Side-chain swaps in a minibinder against a bacterial four-helix bundle protein

Target, a bacterial four-helix bundle protein or one domain of it: MGYRSFEELEVYKAAREFRKKIYQLINKLPPEEKYSLDGQMRRAALSLTNNIGEGHGRYHYQENIQFCRISRGSLMELIDDLNVCIDEEYFSENYLEKLKEEGYTVNKILNGYIAYLEKRKNQHNKSTKST

Starting binder, 87 residues: DDENEFRLIFLQPIDEEDEDTYSIAFINEKSDTVLIVDFDGEYVEKVIEKLEELDLDELDADELIEKFKEILGDDFTIYKVDYDFEF

The two are predicted to dock like this:
Amino acid sequence: MGYRSFEELEVYKAAREFRKKIYQLINKLPPEEKYSLDGQMRRAALSLTNNIGEGHGRYHYQENIQFCRISRGSLMELIDDLNVCIDEEYFSENYLEKLKEEGYTVNKILNGYIAYLEKRKNQHNKSTKST
Amino acid sequence: DDENEFRLIFLQPIDEEDEDTYSIAFINEKSDTVLIVDFDGEYVEKVIEKLEELDLDELDADELIEKFKEILGDDFTIYKVDYDFEF
Repeated sequence: MGYRSFEELEVYKAAREFRKKIYQLINKLPPEEKYSLDGQMRRAALSLTNNIGEGHGRYHYQENIQFCRISRGSLMELIDDLNVCIDEEYFSENYLEKLKEEGYTVNKILNGYIAYLEKRKNQHNKSTKST
Repeated sequence: DDENEFRLIFLQPIDEEDEDTYSIAFINEKSDTVLIVDFDGEYVEKVIEKLEELDLDELDADELIEKFKEILGDDFTIYKVDYDFEF
């Protein structure tokens, strides 16, 4: 099986940069969130990038798509966690809204990648003569 | 923003085994479309060099395609994919 590093995917780079900003935010959460929001956000942030990488390592386009969808779910979780930060007033609302916009930008790139994979899946299915 | 907002999604081989064909894809955030360009892998270094020169914020789709014609001639295939985003 051929191999190309997922680290060079622009969708991965964008997700990684967002993850870095999420980690910077997590490190500044108040102590009462140590076993709550902190842990949830760390898991979602890791899932965001890990699933892009795992999908890229799969042979079948449909598997790659499914992992990218899991990543997208984690991204939405992180965006809502930022809403929690807004509601609790942990950081300035302007800062948090800008970070949410960065998350939505990653979401658009990820949706574009999924669309590409779906296009390739459909092309592959036609060339193999089976439905 | 006032201009086309192309963002690179990826540059990768279509088939990792032999690298005969590469694909490069851009999303246009204003139109919610993906522009996909397939090209012969022998051009990959030229495509990378061209990307380093381009200002994607300043180009519309026709201009971007013309930039690829400058280095690929007629030796590429273009697809546009429109999207309904889930969530």

The site on the target ran along a helix from Thr105 to Gln123, with Gly112, Tyr113 and Tyr116 near its middle and Lys108, Lys119 and Arg120 on its flanks. It also took in the N-terminal stretch from Tyr3 to Val11, along with His56, Tyr61, Arg69 and Arg72. The starting binder met it mainly with its four strands, and the backbone of binder Ile9 hydrogen-bonded to those of target Glu10 and Val11.

All structures and binding effects described here came from computation, not from measurement. Each candidate was made from the best design so far, called the parent, and compared with it. Every swap was in the binder.

Candidate 1. Leu11 to Ile, in the first strand, left predicted affinity about the same. The leucine had no steady contact with the target, and the isoleucine only grazed target Tyr3. Binder Ile14 gained a backbone hydrogen bond to target Tyr61, without evident benefit. Position 11 appeared peripheral, and the parent was kept.

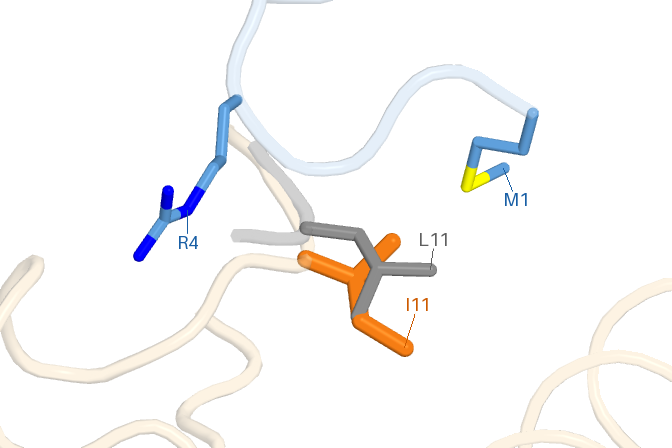
Leu11 to Ile near target Met1 and Arg4, with the old side chain in gray, the new one in orange and target residues in blue. Here and below, any dashes link polar atoms that lie close in one sampled model; the text follows the consensus of the predictions, so the two can differ.

Candidate 2. Ile9 to His, Ile14 to Tyr and Tyr83 to Lys were together computed to be unfavorable. No reliable binding pose emerged. In the parent, Ile9 had packed against target Gly112 and Tyr113, Ile14 against target Arg120, and Tyr83 against target Asn111, Gly112 and Ala115. Polar side chains at 9 and 83 may have suited the nonpolar patch around Gly112 poorly, but the swaps could not be judged separately. None was kept.

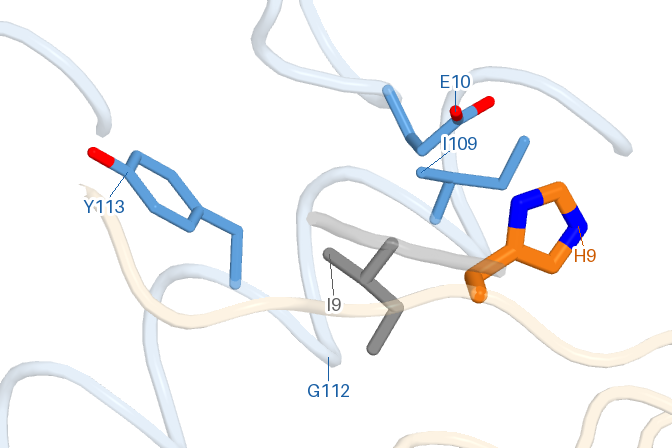
Ile9 to His, with target Glu10, Ile109, Gly112 and Tyr113.

Candidate 3. With Ile14 to Gly alone, predicted affinity was lower. The complex could not be modelled with confidence. Ile14, in the loop after the first strand, had rested against target Arg120, whose long aliphatic stem offers a packing surface. Glycine removes the side chain and loosens the backbone, and either effect could have mattered. Ile14 stayed.

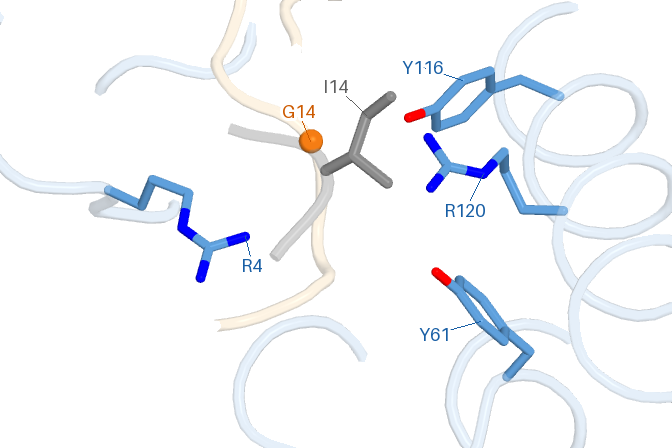
Ile14 to Gly, with target Arg4, Tyr61, Tyr116 and Arg120.

Candidate 4. Leu8 to Arg, Ile9 to Arg and Glu16 to Asn gave a lower predicted affinity. Again the pose was uncertain. Leu8 had packed on target Glu10, Ile9 had made the backbone pairing, and loop residue Glu16 had brushed target Arg4. Arginine at 9 would put a long, charged group against target Gly112 and Tyr113, a plausible cause that was not isolated. The candidate was dropped.

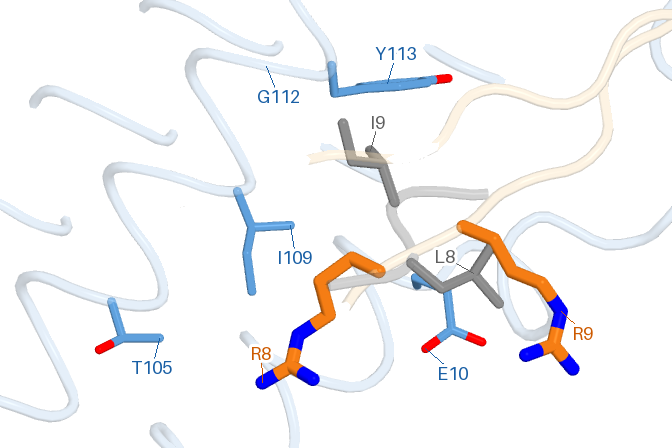
Ile9 to Arg and Leu8 to Arg, with target Glu10, Thr105, Ile109, Gly112 and Tyr113.

Candidate 5. Ile9 to Leu, Ser23 to Asp and Phe85 to Gly were computed to be roughly neutral as a set. The new leucine kept the backbone bond to target Glu10 but lost the one to Val11 and the packing on Gly112 and Tyr113. In the second strand, Asp23 replaced the serine's hydrogen bond to target Arg120 with a salt bridge, and also packed on and hydrogen-bonded to target Tyr116. Gly85 gave up the contact with target Asn111. Gains and losses may have cancelled, and the parent stood.

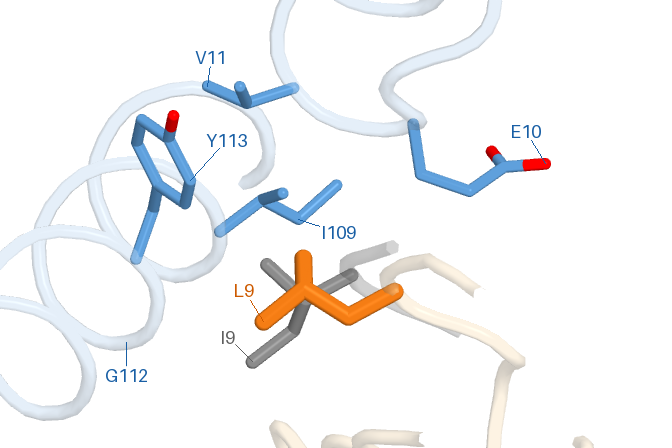
Ile9 to Leu, with target Glu10, Val11, Ile109, Gly112 and Tyr113.

Candidate 6. Phe10 to Leu raised predicted affinity by a large margin. The phenylalanine, in the first strand, had packed on target Leu9, Tyr113 and Tyr116, and the leucine retained both tyrosines. Binder Ile9 lost its packing on target Tyr113, and binder Gln12 its hydrogen bond to target His56, so the contacts alone did not explain the gain. A smaller, branched side chain may have fitted against the tyrosines more easily than a rigid ring. This became the parent.

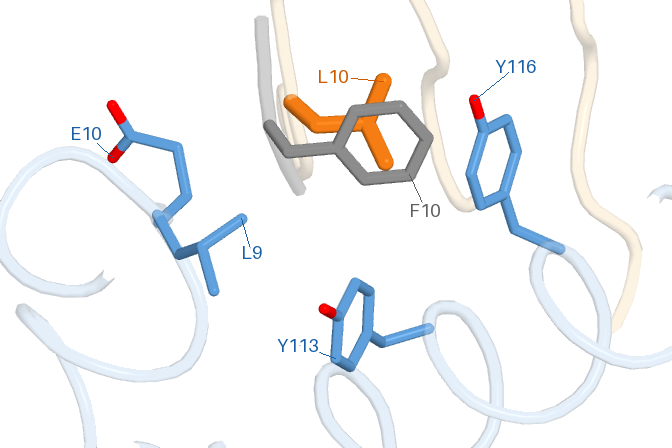
Phe10 to Leu, with target Leu9, Glu10, Tyr113 and Tyr116.

Candidate 7. Leu8 to Tyr, Ser23 to Tyr and Ile27 to Met were computed to be strongly unfavorable. The model found no dependable pose. Leu8 had lain against target Glu10, Ser23 against target Tyr116 and Arg120, and Ile27, also in the second strand, against target Lys108 and Ile109. Larger or longer side chains may have crowded the sheet away from the target, though no single swap could be blamed. All were discarded.

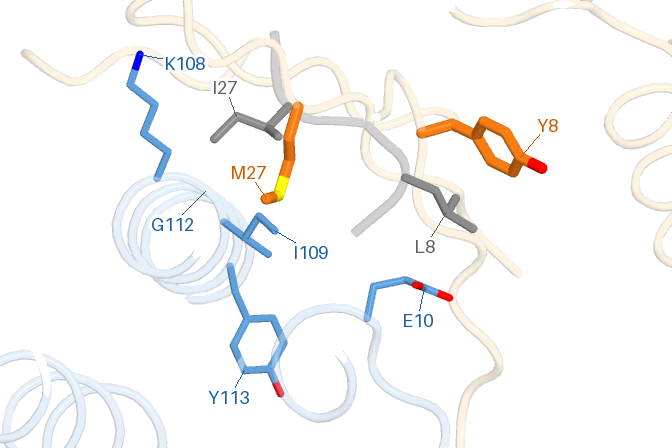
Ile27 to Met and Leu8 to Tyr, laid onto the parent's pose, with target Glu10, Lys108, Ile109, Gly112 and Tyr113.

Candidate 8. Leu10 to Met, Ile14 to Leu and Val81 to Tyr lowered predicted affinity. Met10 still packed on target Tyr113 and Tyr116, and Leu14 on target Arg120. In the fourth strand, Tyr81 kept the valine's contact with target Lys119, added packing on Ala115, and hydrogen-bonded to the backbone of Ala115 and Tyr116. Binder Tyr83 lost touch with target Gly112, but the interface otherwise looked richer, leaving the decline unexplained. The parent was retained.

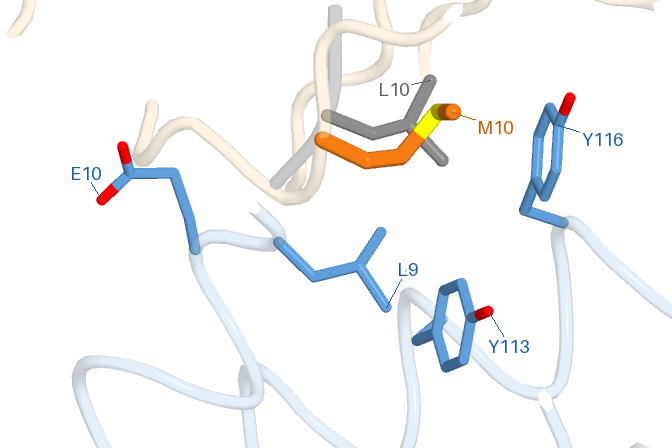
Leu10 to Met, with target Leu9, Glu10, Tyr113 and Tyr116.

Candidate 9. For Leu11 to Ile, Glu29 to Thr and Glu45 to Asp together, predicted affinity was higher. Loop residue 29 went from a backbone hydrogen bond with target Lys108 to packing on it, and binder Asp32 formed a salt bridge with that lysine. Binder Ile9 regained target Tyr113, and binder Tyr83 hydrogen-bonded to target Arg72 while leaving Gly112. Ile11 only skimmed target Tyr3, and residue 45, in the first helix, had no steady contact before or after. The rearrangement around Lys108 was a plausible source of the gain, but was not tested alone. All three swaps were carried forward.

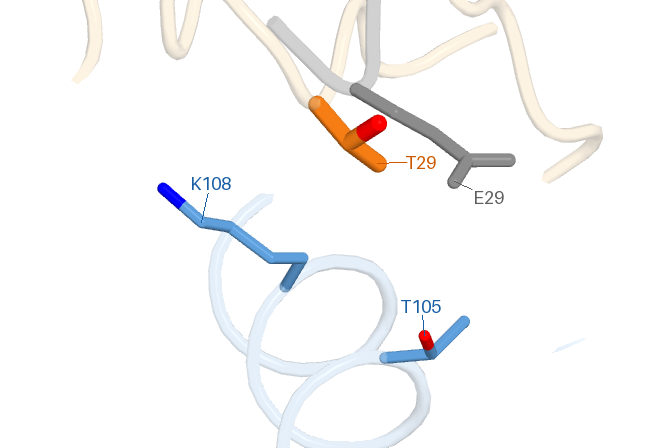
Glu29 to Thr, with target Thr105 and Lys108.

Candidate 10. Glu86 to Asp made no real difference to predicted affinity. The glutamate, in the C-terminal tail, had lightly touched target Arg72, and the shorter aspartate had no lasting contact. Binder Tyr22 picked up packing on target Tyr3. The arginine contact seemed dispensable, and the parent was unchanged.

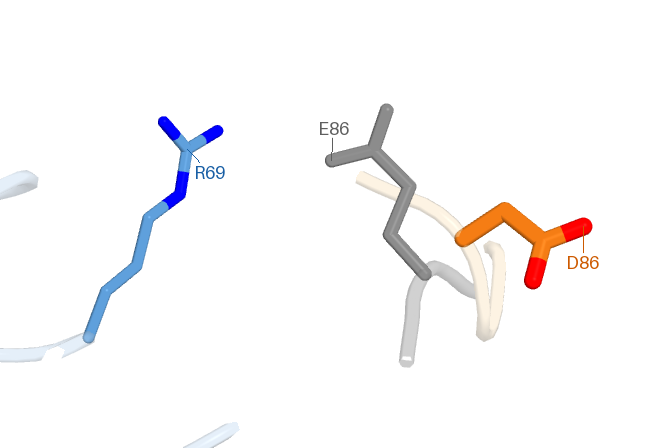
Glu86 to Asp, with target Arg69.

Candidate 11. After Asp38 to Phe, in the third strand, predicted affinity was far lower. The aspartate had formed a salt bridge with target Arg120, whereas the phenylalanine merely packed on Arg120 and Gln123. Binder Ser23 also lost its hydrogen bond to the arginine, turning to target Tyr116, and binder Val81 and Tyr83 lost contacts with target Lys119 and Asn111, respectively. The ring probably both deprived Arg120 of its polar partners and disturbed the neighboring fit. Asp38 stayed.

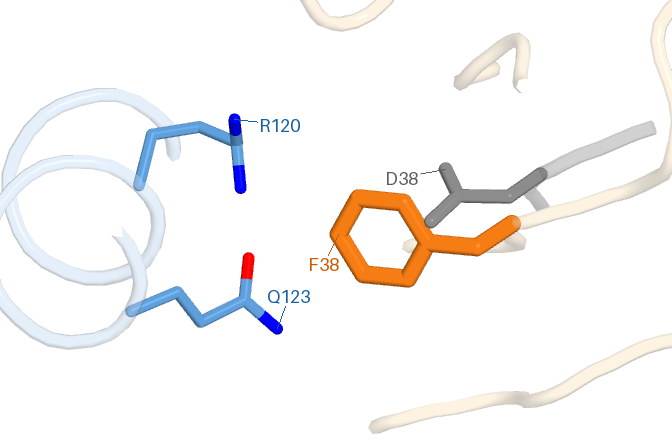
Asp38 to Phe, with target Arg120 and Gln123.

Candidate 12. Leu8 to Ile, Glu16 to Pro and Tyr83 to Phe left predicted affinity essentially level. Ile8 packed on target Glu10 as the leucine had, and Pro16 made a backbone hydrogen bond to target Arg4. Lacking the hydroxyl, Phe83 lost hydrogen bonds to target Arg72 and Asn111, but its ring covered Asn111, Gly112 and Ala115. Those bonds appeared replaceable, at least in this combination. The swaps were not adopted.

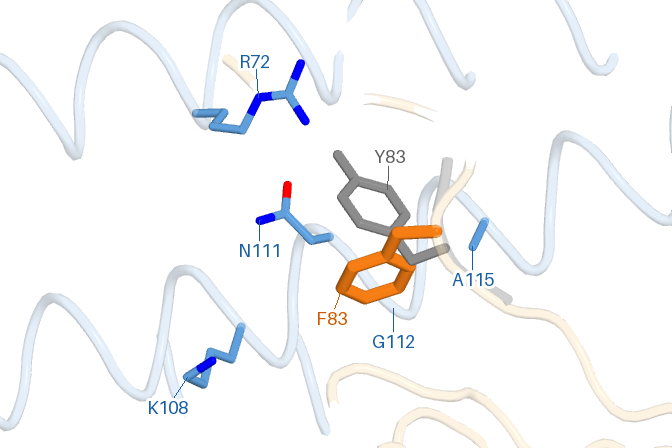
Tyr83 to Phe, with target Arg72, Lys108, Asn111, Gly112 and Ala115.

Candidate 13. Ile11 to Val was computed to be neutral. Both side chains made only glancing contact with target Tyr3. As in candidate 1, the choice of aliphatic residue here seemed to matter little, and Ile11 remained.

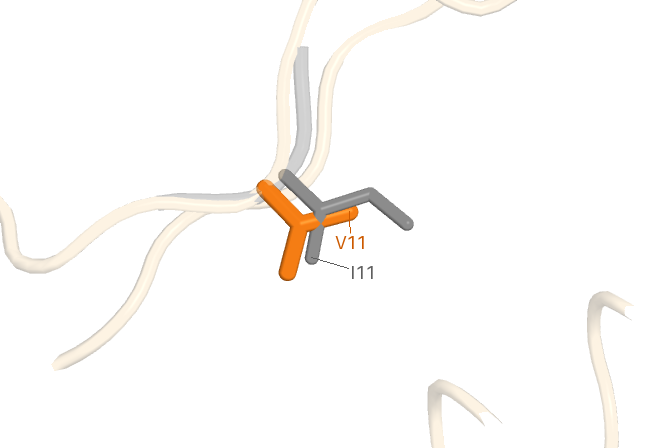
Ile11 to Val, with no target residue close enough to be drawn.

Candidate 14. Val34 to Thr, in the third strand, hardly moved predicted affinity. The valine had packed on target Gly112, while the threonine sat loosely by Gly112 and Ala115. Their similar branched shapes may explain why a hydroxyl was tolerated. The parent was kept.

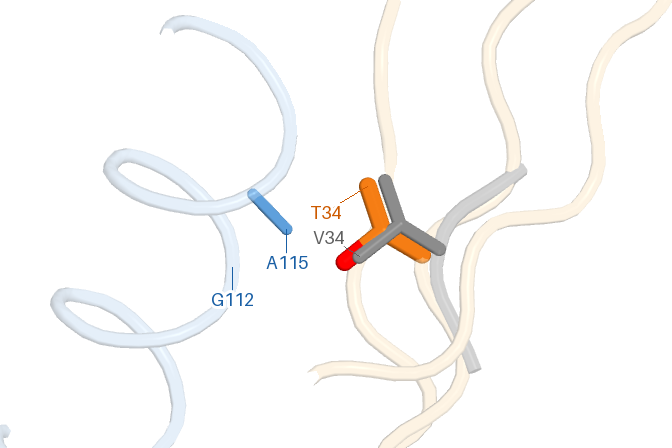
Val34 to Thr, with target Gly112 and Ala115.

Candidate 15. Phe85 to Glu was computed to be favorable. In this parent the phenylalanine, in the tail, had only grazed target Asn111, and the glutamate made no steady contact. Binder Tyr22 gained packing on target Tyr3, but that had also happened without benefit in candidate 10. The contacts thus gave no clear explanation. Replacing an underused hydrophobic ring with an acid may have suited a basic neighborhood that included target Arg69 and Arg72. This became the parent.

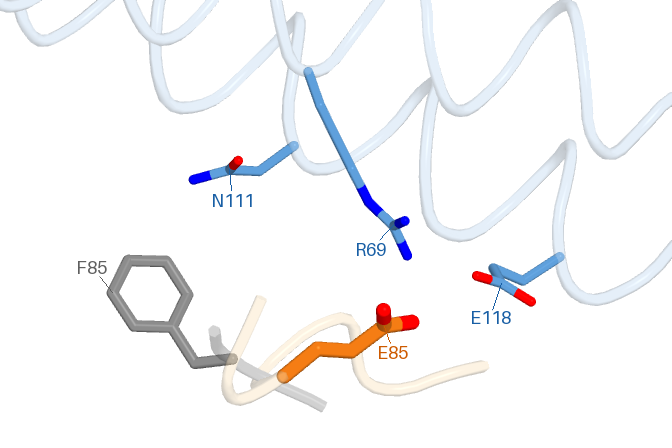
Phe85 to Glu, with target Arg69, Asn111 and Glu118.

Candidate 16. With Phe87 to Gln, predicted affinity stayed about where it was. This terminal residue hydrogen-bonded to target Arg72 through its backbone in both versions, which probably made the side chain unimportant. The swap was not kept.

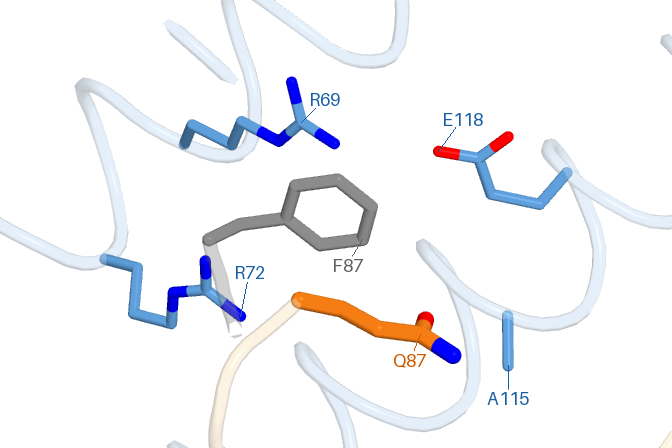
Phe87 to Gln, with target Arg69, Arg72, Ala115 and Glu118.

Candidate 17. Ser23 to Asp, this time alone, was computed to be unfavorable. The serine had packed on target Tyr116 and hydrogen-bonded to Arg120. The aspartate kept the packing and, as in candidate 5, formed a hydrogen bond to Tyr116 and a salt bridge with Arg120. However, binder Ala25 lost its packing on target Tyr116, and binder Tyr79 its hydrogen bond to target Gln123. A second acid beside Asp38 may have been costly to accommodate, a cost that the other swaps or the different parent could have masked earlier. Ser23 stayed.

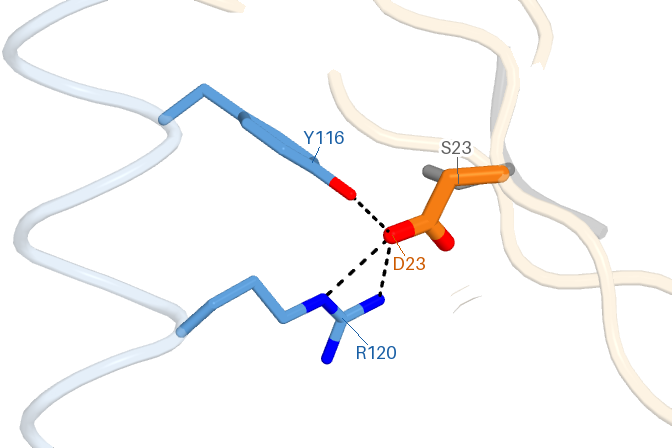
Ser23 to Asp, with target Tyr116 and Arg120.

The best design overall was candidate 15, which carried Phe10 to Leu, Leu11 to Ile, Glu29 to Thr, Glu45 to Asp and Phe85 to Glu. Its predicted affinity was far higher than that of the start, and its interface was modelled with confidence.

Final sequence: DDENEFRLILIQPIDEEDEDTYSIAFINTKSDTVLIVDFDGEYVDKVIEKLEELDLDELDADELIEKFKEILGDDFTIYKVDYDEEF

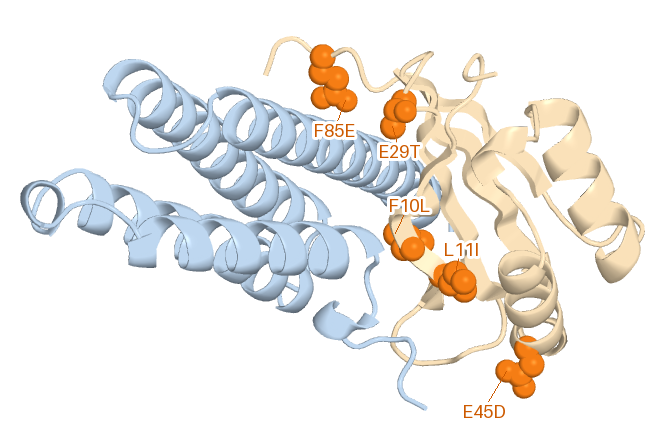
The whole final complex, with the target in pale blue, the binder in pale orange and side chains that differ from the start as orange spheres.

Against this target, the predictions favored a sheet of compact side chains laid over the helix, with the backbone of binder Ile9 paired to target Glu10 and Val11. The clearest gain came from leucine rather than phenylalanine at binder position 10, which in the final model lay against target Leu9, Tyr113 and Tyr116. Binder Ile9, Ala25, Ile27, Val34 and Ile36 completed the nonpolar cover around target Gly112 and Tyr116.

The predictions also favored suitable partners for the flanking basic residues. Target Arg120 was best served by an acid at binder position 38, a small neutral hydroxyl at 23 and an isoleucine at 14. Target Lys108 was met by binder Thr29 and Asp32, although their separate contributions remained unknown. Binder position 85 did better with glutamate than with phenylalanine, while 11, 34, 86 and 87 tolerated the swaps tried singly.

The swaps to avoid, by these predictions, were a ring in place of Asp38, glycine at 14 and an extra acid at 23. Combinations that put histidine or arginine at 9, or tyrosine at 8 and 23, also fared poorly. Additional hydrogen bonds or salt bridges did not by themselves mean higher predicted affinity.